# Substitutions in an antibody Fv against a Lysobacter sigma factor domain protein

The target is the RNA polymerase sigma factor 70 region 4 type 2 domain-containing protein from Lysobacter.

Target sequence: MDKERIWSEFVAALDSLPPTTRAVFLLHRLFDANFEDIERTTGVRMEACSRHLDVARRAMFDAAQRQSRASQDDSPQDPMR

Starting Fv, numbered sequentially along each chain: VH: QVQLVQSGGGVVQPGRSLKLSCLASGYTSTDKRMNWVKQRPGRGLEWIGRINLKIGTIHYNQDFKDRFTISRDKSKNTLYLQMNSLRPEDTAVYYCARSELMFIVDWGQGTLVTVSS VL: DIQMTQSPSTLSASVGDRVTITCKASENVFIFLSWYQQKPGKAPKLLIYGASSLHTGVPSRFSGSGSGTDFTLTISSLQPDDFATYYCGQDLDFPVTFGQGTKVEVK

Predicted complex (target, then binder):
């Protein structure tokens, strides 16, 4: 498996996430942690976990689209500054 | 190279139980998440669930959670699927399969289960 | 649940044809889309992971593209060994789900 390409796409998307959202996503998707384990580890309430995962999915989609555009020119200013 | 060798299938009557086995070898220590996948004759693939062998957490497809249980024997490097209250629609080939990152990568050879009166 | 829908369900083709199969996810799966090949009586075999990366040992006539919800598997010049059923699958969200399959058969 070409892990370098997959990790490069992860790094790009993960850097755009708040640290808490990034932690929730990694624990749930790479380690299959359940929401109870995530709450214990991160302090994020179980009922908020699905919202954090939705934010992460959106950020990864947006990052892939920005990577496609960035091969042609620089990205616009990040509105989260 | 990862090898997944399956066993435990057969022909059984409705209402009975079976326990399928999957012996794993050659995998890396970095990703030890193992799946069970069902394929009915002439049908597509249906995910049953996954266990993370390192931390023990199990996720199930809700369609199977009431009758199917995933377990492991760490001392034998063996993954199990316990199937209870079997029905004719459970007639299928059952695969064990290893995940790496967010992809199912390695597949066992499959085990045929036939539920018929 | 994320529903994966493949098109077409069956495709008749000749050796040498360019074959294209599509897979549509009901929700964004980013690049976490795999393609599998399955022959009768055999286990699925990984062809493409991460939407576009070729798995080890897969011939270069296979390629994948797409991100988000719309994905394509292409066989640039169909060979006799390529008559099989093809599945897409996503593993971004539980439950893991697969397309219904596309059978590529001799014309």
């Amino acid at each position: 498996m070409d892990k370098e390409r997959i990790w490069s796409e992860f790094v790009a998307a993960l850097d755009s996430l708040p640290p808490t959202t990034r932690a929730v996503f990694l624990l749930h998707r790479l380690f299959d942690a359940n929401f109870e384990d995530i709450e214990r580890t991160t302090g994020v309430r179980m009922e908020a976990c699905s919202r954090h995962l939705d934010v992460a999915r959106r950020a990864m989609f947006d990052a892939a689209q920005r990577q496609s555009r960035a091969s042609q020119d620089d990205s616009p200013q990040d509105p989260m500054r | 190279q990862v090898q997944l060798v399956q066993s435990g299938g057969g022909v059984v009557q409705p209402g009975r139980s079976l326990k399928l086995s999957c012996l794993a070898s050659g995998y890396t220590s970095t990703d030890k998440r193992m799946n069970w996948v069902k394929q009915r004759p002439g049908r597509g693939l249906e995910w049953i669930g996954r266990i993370n062998l390192k931390i023990g957490t199990i996720h199930y497809n809700q369609d199977f959670k009431d009758r199917f249980t995933i377990s492991r024997d760490k001392s034998k490097n063996t993954l199990y699927l316990q199937m209870n209250s079997l029905r004719p629609e459970d007639t299928a080939v059952y695969y064990c399969a290893r995940s790496e990152l967010m992809f199912i990568v390695d597949w066992g050879q499959g085990t045929l289960v036939t539920v018929s009166s | 649940d994320i529903q994966m829908t493949q098109s077409p369900s069956t495709l008749s083709a000749s050796v040498g044809d360019r074959v294209t199969i599509t897979c549509k996810a009901s929700e964004n799966v980013f690049i976490f889309l795999s393609w599998y090949q399955q022959k009768p009586g055999k286990a699925p075999k990984l062809l493409i992971y991460g939407a576009s990366s070729l798995h080890t040992g897969v011939p270069s006539r296979f390629s994948g593209s797409g991100s988000g919800t719309d994905f394509t598997l292409t066989i640039s010049s169909l060979q006799p060994d390529d008559f099989a059923t093809y599945y897409c699958g996503q593993d971004l969200d539980f439950p893991v789900t697969f397309g219904q399959g596309t059978k590529v058969e001799v014309k």

All structures and binding outcomes here are computed predictions, not measurements.

## VH I to P at position 104

VH I104, in CDR-H3, makes no steady contact with the target. With P here, the design is expected to be a much weaker binder than the starting template, and it has no reliable docked structure. Proline restricts the backbone and may distort the adjacent residues that do touch the target.

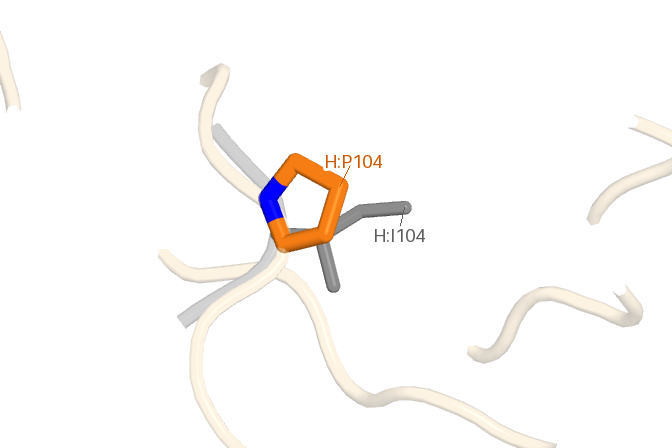
VH I to P at position 104, with no target residue near enough to draw; close-ups show old side chains in gray, new ones in orange and target residues in blue. These views use one predicted model apiece and draw its polar contacts as dashes; the text follows the consensus of the predictions, so the two can differ.

## VH F to Y at position 103

VH F103, also in CDR-H3, rests against target M1 and I6. A much weaker binder is expected with Y, and the complex cannot be modelled with confidence. The added hydroxyl may be hard to accommodate against these nonpolar side chains.

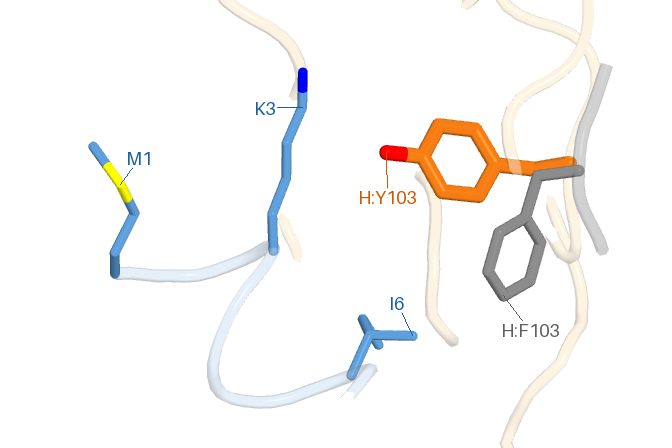
VH F to Y at position 103, with target M1, K3 and I6.

## VH M to S at position 102

VH M102 extends from CDR-H3 to target F10, R29 and L30. The S design is expected to be a weaker binder, so the template stays. Serine only grazes target L30 and is probably too small and polar to fill this largely hydrophobic space.

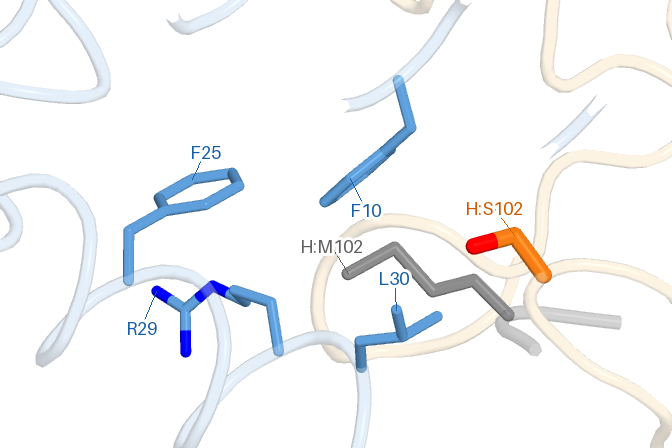
VH M to S at position 102, with target F10, F25, R29 and L30.

## VL L to F at position 92

VL L92, in CDR-L3, lies against target F25, and its backbone hydrogen-bonds to target R29. With F, the design is expected to be a stronger binder and becomes the template. The ring keeps both interactions and also reaches target R57 and M60, so it likely covers this patch more completely.

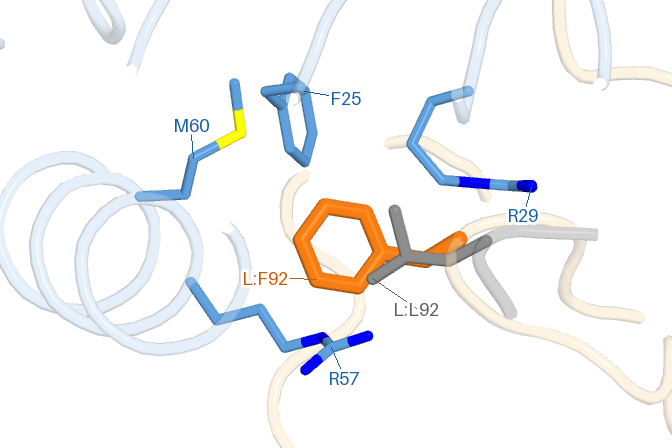
VL L to F at position 92, with target F25, R29, R57 and M60.

## VL N to L at position 28

VL N28, in CDR-L1, hydrogen-bonds to the backbone of target R57 and leans on target F61. The prediction for L is a weaker binder, and the substitution is dropped. Leucine still touches target F61, but apparently gains nothing to offset the lost hydrogen bond.

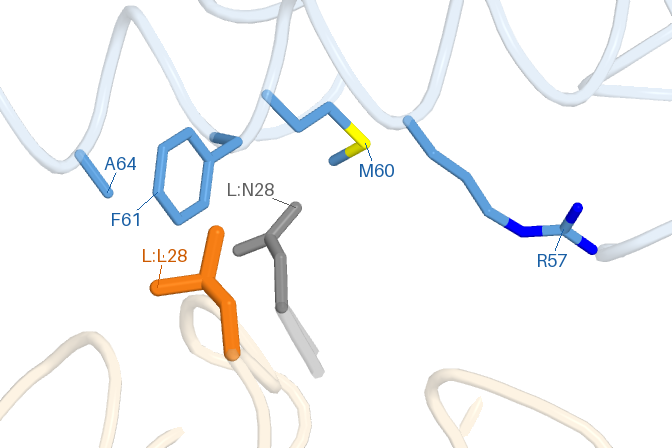
VL N to L at position 28, with target R57, M60, F61 and A64.

## VH F to Y at position 103, alongside VL F92

In the current template, VH F103 still sits against target M1 and I6. Y is again expected to give a much weaker binder, with no dependable placement on the target. The repeat suggests that the hydroxyl's cost does not depend on which of these residues occupies VL 92.

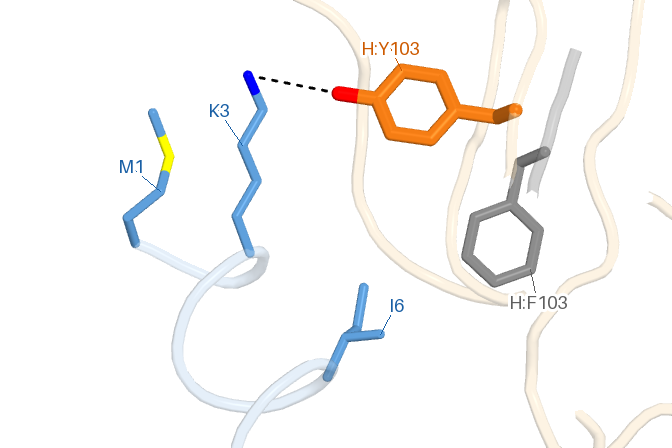
VH F to Y at position 103, with target M1, K3 and I6.

## VH M to F at position 102

VH M102 now contacts target R29 and L30. The F design is expected to be a stronger binder and takes over as the template. Its ring meets target F10 and R29, plausibly supplying the hydrophobic bulk that serine lacked.

Contacts around target D32 also shift: VH N52 and I55 engage it, while VH R50 loses its salt bridge and VH H59 its hydrogen bond. The gain may therefore involve more than the ring's own packing.

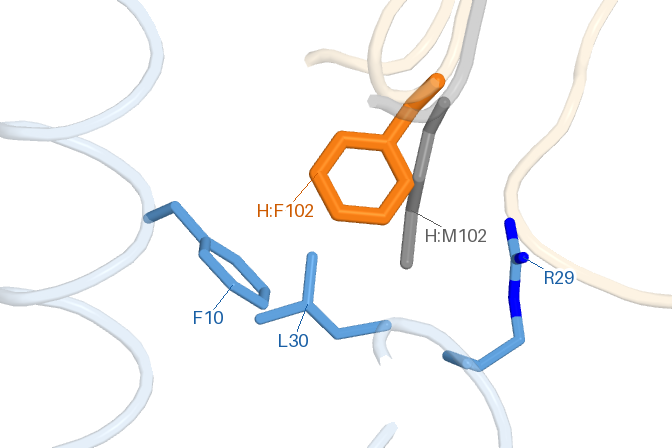
VH M to F at position 102, with target F10, R29 and L30.

## VL N to W at position 28

In this template, VL N28 hydrogen-bonds to the backbone of target R57. With W, the design is expected to be about as strong a binder, and N is retained. Tryptophan gives up that bond but spreads across target M60, F61 and A64, while VL F30 loses touch with target M60. The broader packing may just repay these losses, which leucine's smaller footprint could not do.

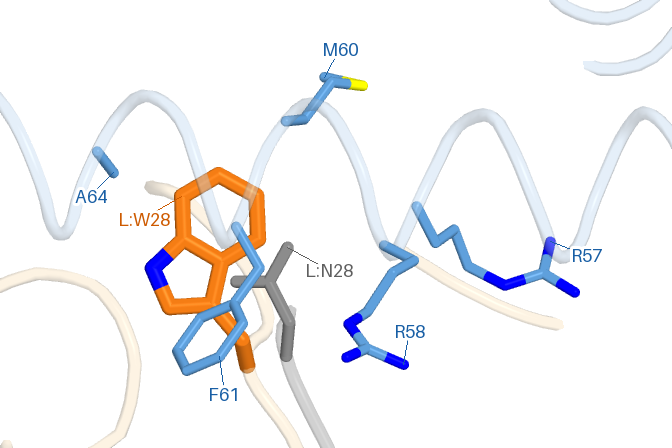
VL N to W at position 28, with target R57, R58, M60, F61 and A64.

## VL F to Y at position 94

VL F94, in CDR-L3, only brushes target H28 and R29. Y is expected to make a weaker binder and is not kept. It forms a new hydrogen bond to target D32, so the contacts do not explain the decline. One possibility is that shedding water from the two polar groups costs more than their bond returns.

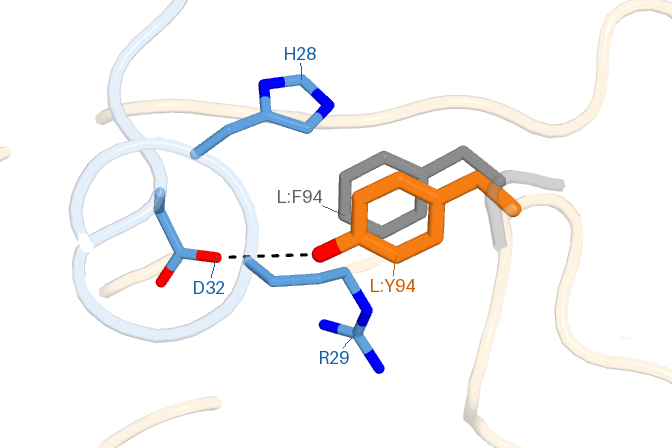
VL F to Y at position 94, with target H28, R29 and D32.

## VH I to N at position 55

VH I55, in CDR-H2, rests on target D32. A weaker binder is expected with N, leaving the template unchanged. Asparagine hydrogen-bonds to the backbone of target F31, but VH R33 and T57 lose their bonds to the backbone of target L30 and D32, respectively. The new bond seems to come at its neighbors' expense.

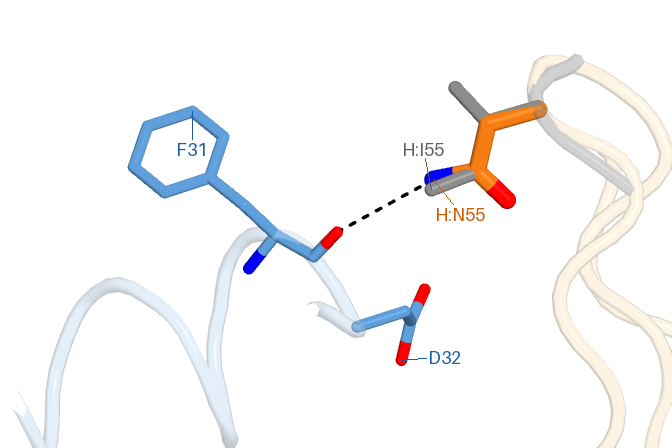
VH I to N at position 55, with target F31 and D32.

## VL H to Q at position 55

VL H55, in CDR-L2, has no lasting contact with the target. The Q design is expected to be a stronger binder and is adopted as the template. Glutamine makes no steady target contact either, so any benefit is presumably indirect, and the contacts do not reveal its cause.

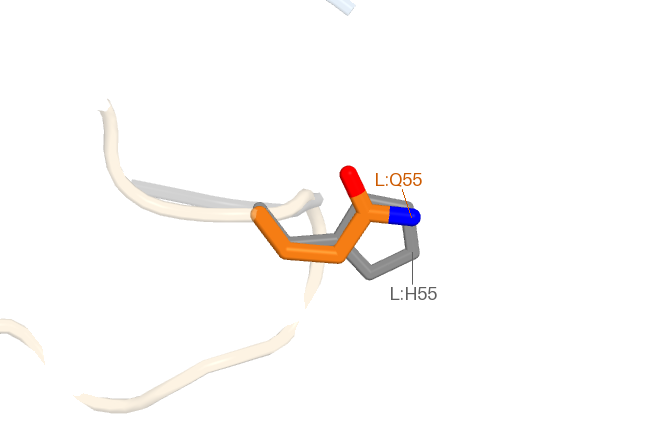
VL H to Q at position 55, with no target residue near enough to draw.

## VH N to A at position 52

VH N52, in CDR-H2, both touches and hydrogen-bonds to target D32. With A, a weaker binder is expected, so N stays. Alanine preserves the contact but cannot make the side-chain hydrogen bond, which is the likely cost. VH E100 also loses its packing against target K3.

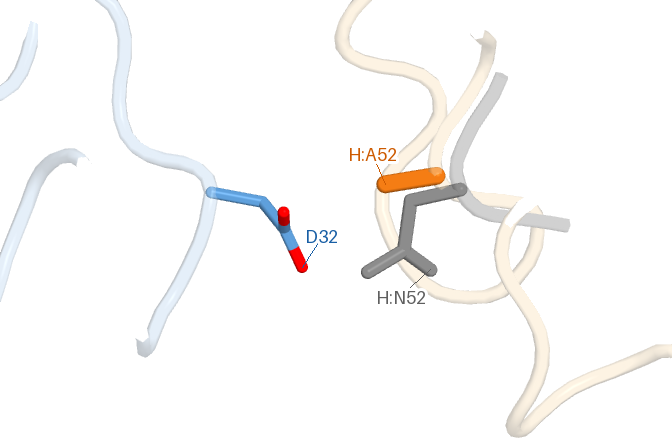
VH N to A at position 52, with target D32.

## VH I to N at position 55, alongside VL Q55

VH I55 now makes only glancing contact with target F31 and D32. Once more, the N design is expected to be a weaker binder and is set aside. It again bonds to the backbone of target F31 while VH T57 loses its bond to target D32, supporting the idea of an unfavorable exchange.

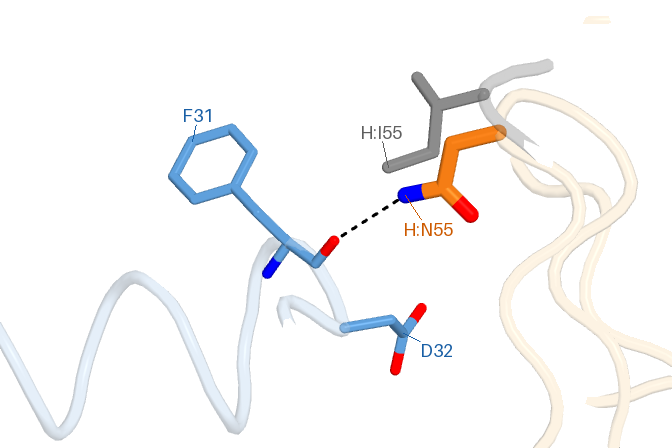
VH I to N at position 55, with target F31 and D32.

## VL F to L at position 92

VL F92 covers target F25, R57 and M60, with its backbone bonded to target R29. Restoring L is expected to give a much weaker binder, so F remains. Leucine keeps the other interactions but no longer reaches target M60, and VL F30 slips away from target F10 and F61. The larger ring probably helps seat the surrounding VL residues as well as filling its own site.

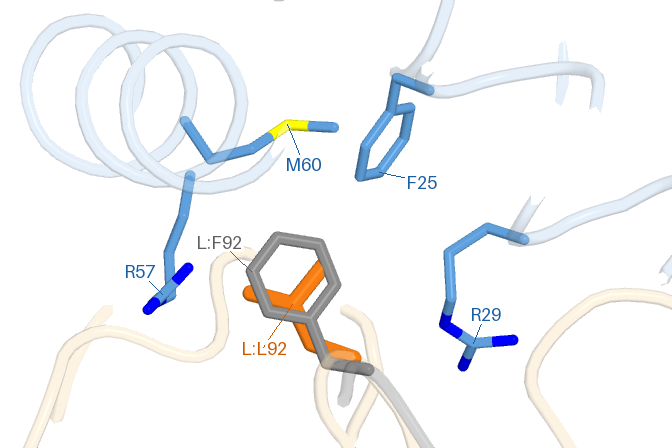
VL F to L at position 92, with target F25, R29, R57 and M60.

## VL G to K at position 50

VL G50, in CDR-L2, hydrogen-bonds through its backbone to target R5. The K design is expected to be a much weaker binder and is discarded. No trustworthy complex emerges. A long, positive side chain could crowd the target's N-terminal helix and repel target R5.

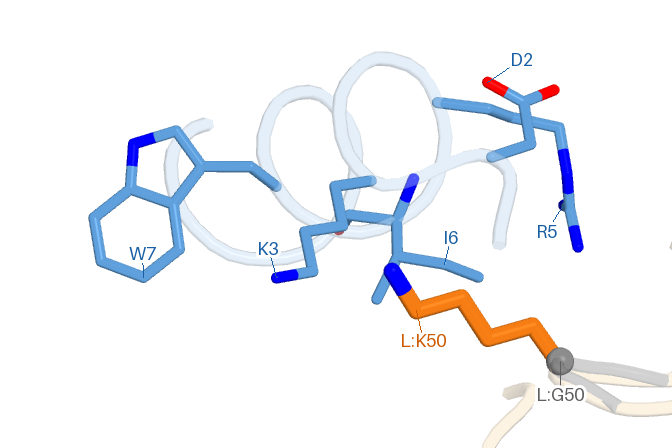
VL G to K at position 50, laid onto the earlier design's pose, with target D2, K3, R5, I6 and W7.

## VH I to Y at position 55

VH I55 lies at the fringe of target F31 and D32. For Y, the expectation is a weaker binder, and the template stands. Tyrosine finds no steady contact. VH N52 and T57 lose their hydrogen bonds to target D32, although VH R50 and H59 regain interactions with it. As with asparagine, replacing isoleucine appears to unsettle the nearby bonding network.

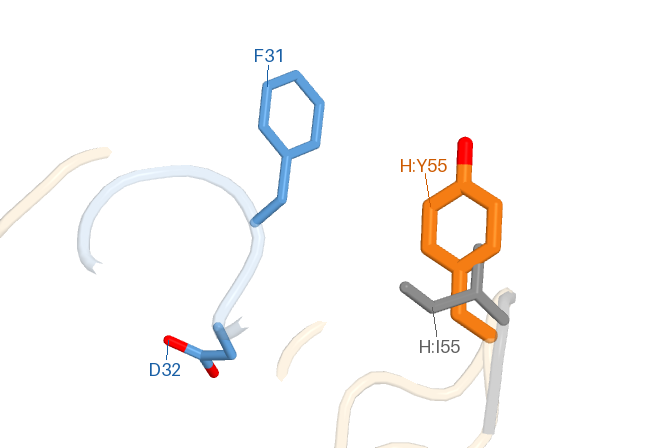
VH I to Y at position 55, with target F31 and D32.

## The final template

The best design carries VL L to F at position 92, VH M to F at position 102 and VL H to Q at position 55. It is expected to be a much stronger binder than the starting Fv, and its interface is modelled with confidence.

Final Fv: VH: QVQLVQSGGGVVQPGRSLKLSCLASGYTSTDKRMNWVKQRPGRGLEWIGRINLKIGTIHYNQDFKDRFTISRDKSKNTLYLQMNSLRPEDTAVYYCARSELFFIVDWGQGTLVTVSS VL: DIQMTQSPSTLSASVGDRVTITCKASENVFIFLSWYQQKPGKAPKLLIYGASSLQTGVPSRFSGSGSGTDFTLTISSLQPDDFATYYCGQDFDFPVTFGQGTKVEVK

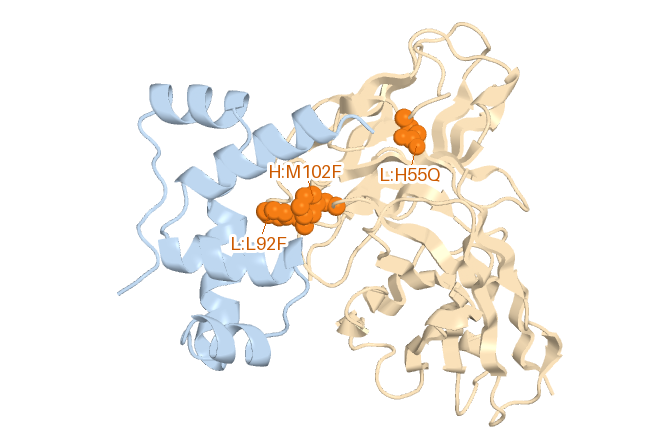
The whole final complex, with the target in pale blue, the binder in pale orange and side chains that differ from the start as orange spheres.

## What this target wants from a binder

The predictions favor large, nonpolar rings over the target's hydrophobic surfaces: VL F92 against target F25, M60 and the side chain of R57, VH F102 against target F10 and L30, and VH F103 against target M1 and I6. VL F30 and Y49 also contact the target broadly, though neither was varied.

Around this core, the models favor specific polar partners. VH N52 bonds to target D32, supported by VH R33 and T57, and VL N28 bonds to the target backbone, although W does about as well there. Acidic VH E100, VL D91 and VL D93, also unvaried, pair with target K3, R29 and R57, respectively. The predictions also prefer G at VL 50, I at VH 55 and, for unclear reasons, Q at VL 55.

They disfavor smaller side chains at VL 92, VH 102 and VH 52, leucine at VL 28, proline at VH 104, lysine at VL 50 and an added hydroxyl at VH 103 or VL 94. A new hydrogen bond alone is no assurance of stronger predicted binding, especially when existing bonds are lost around it.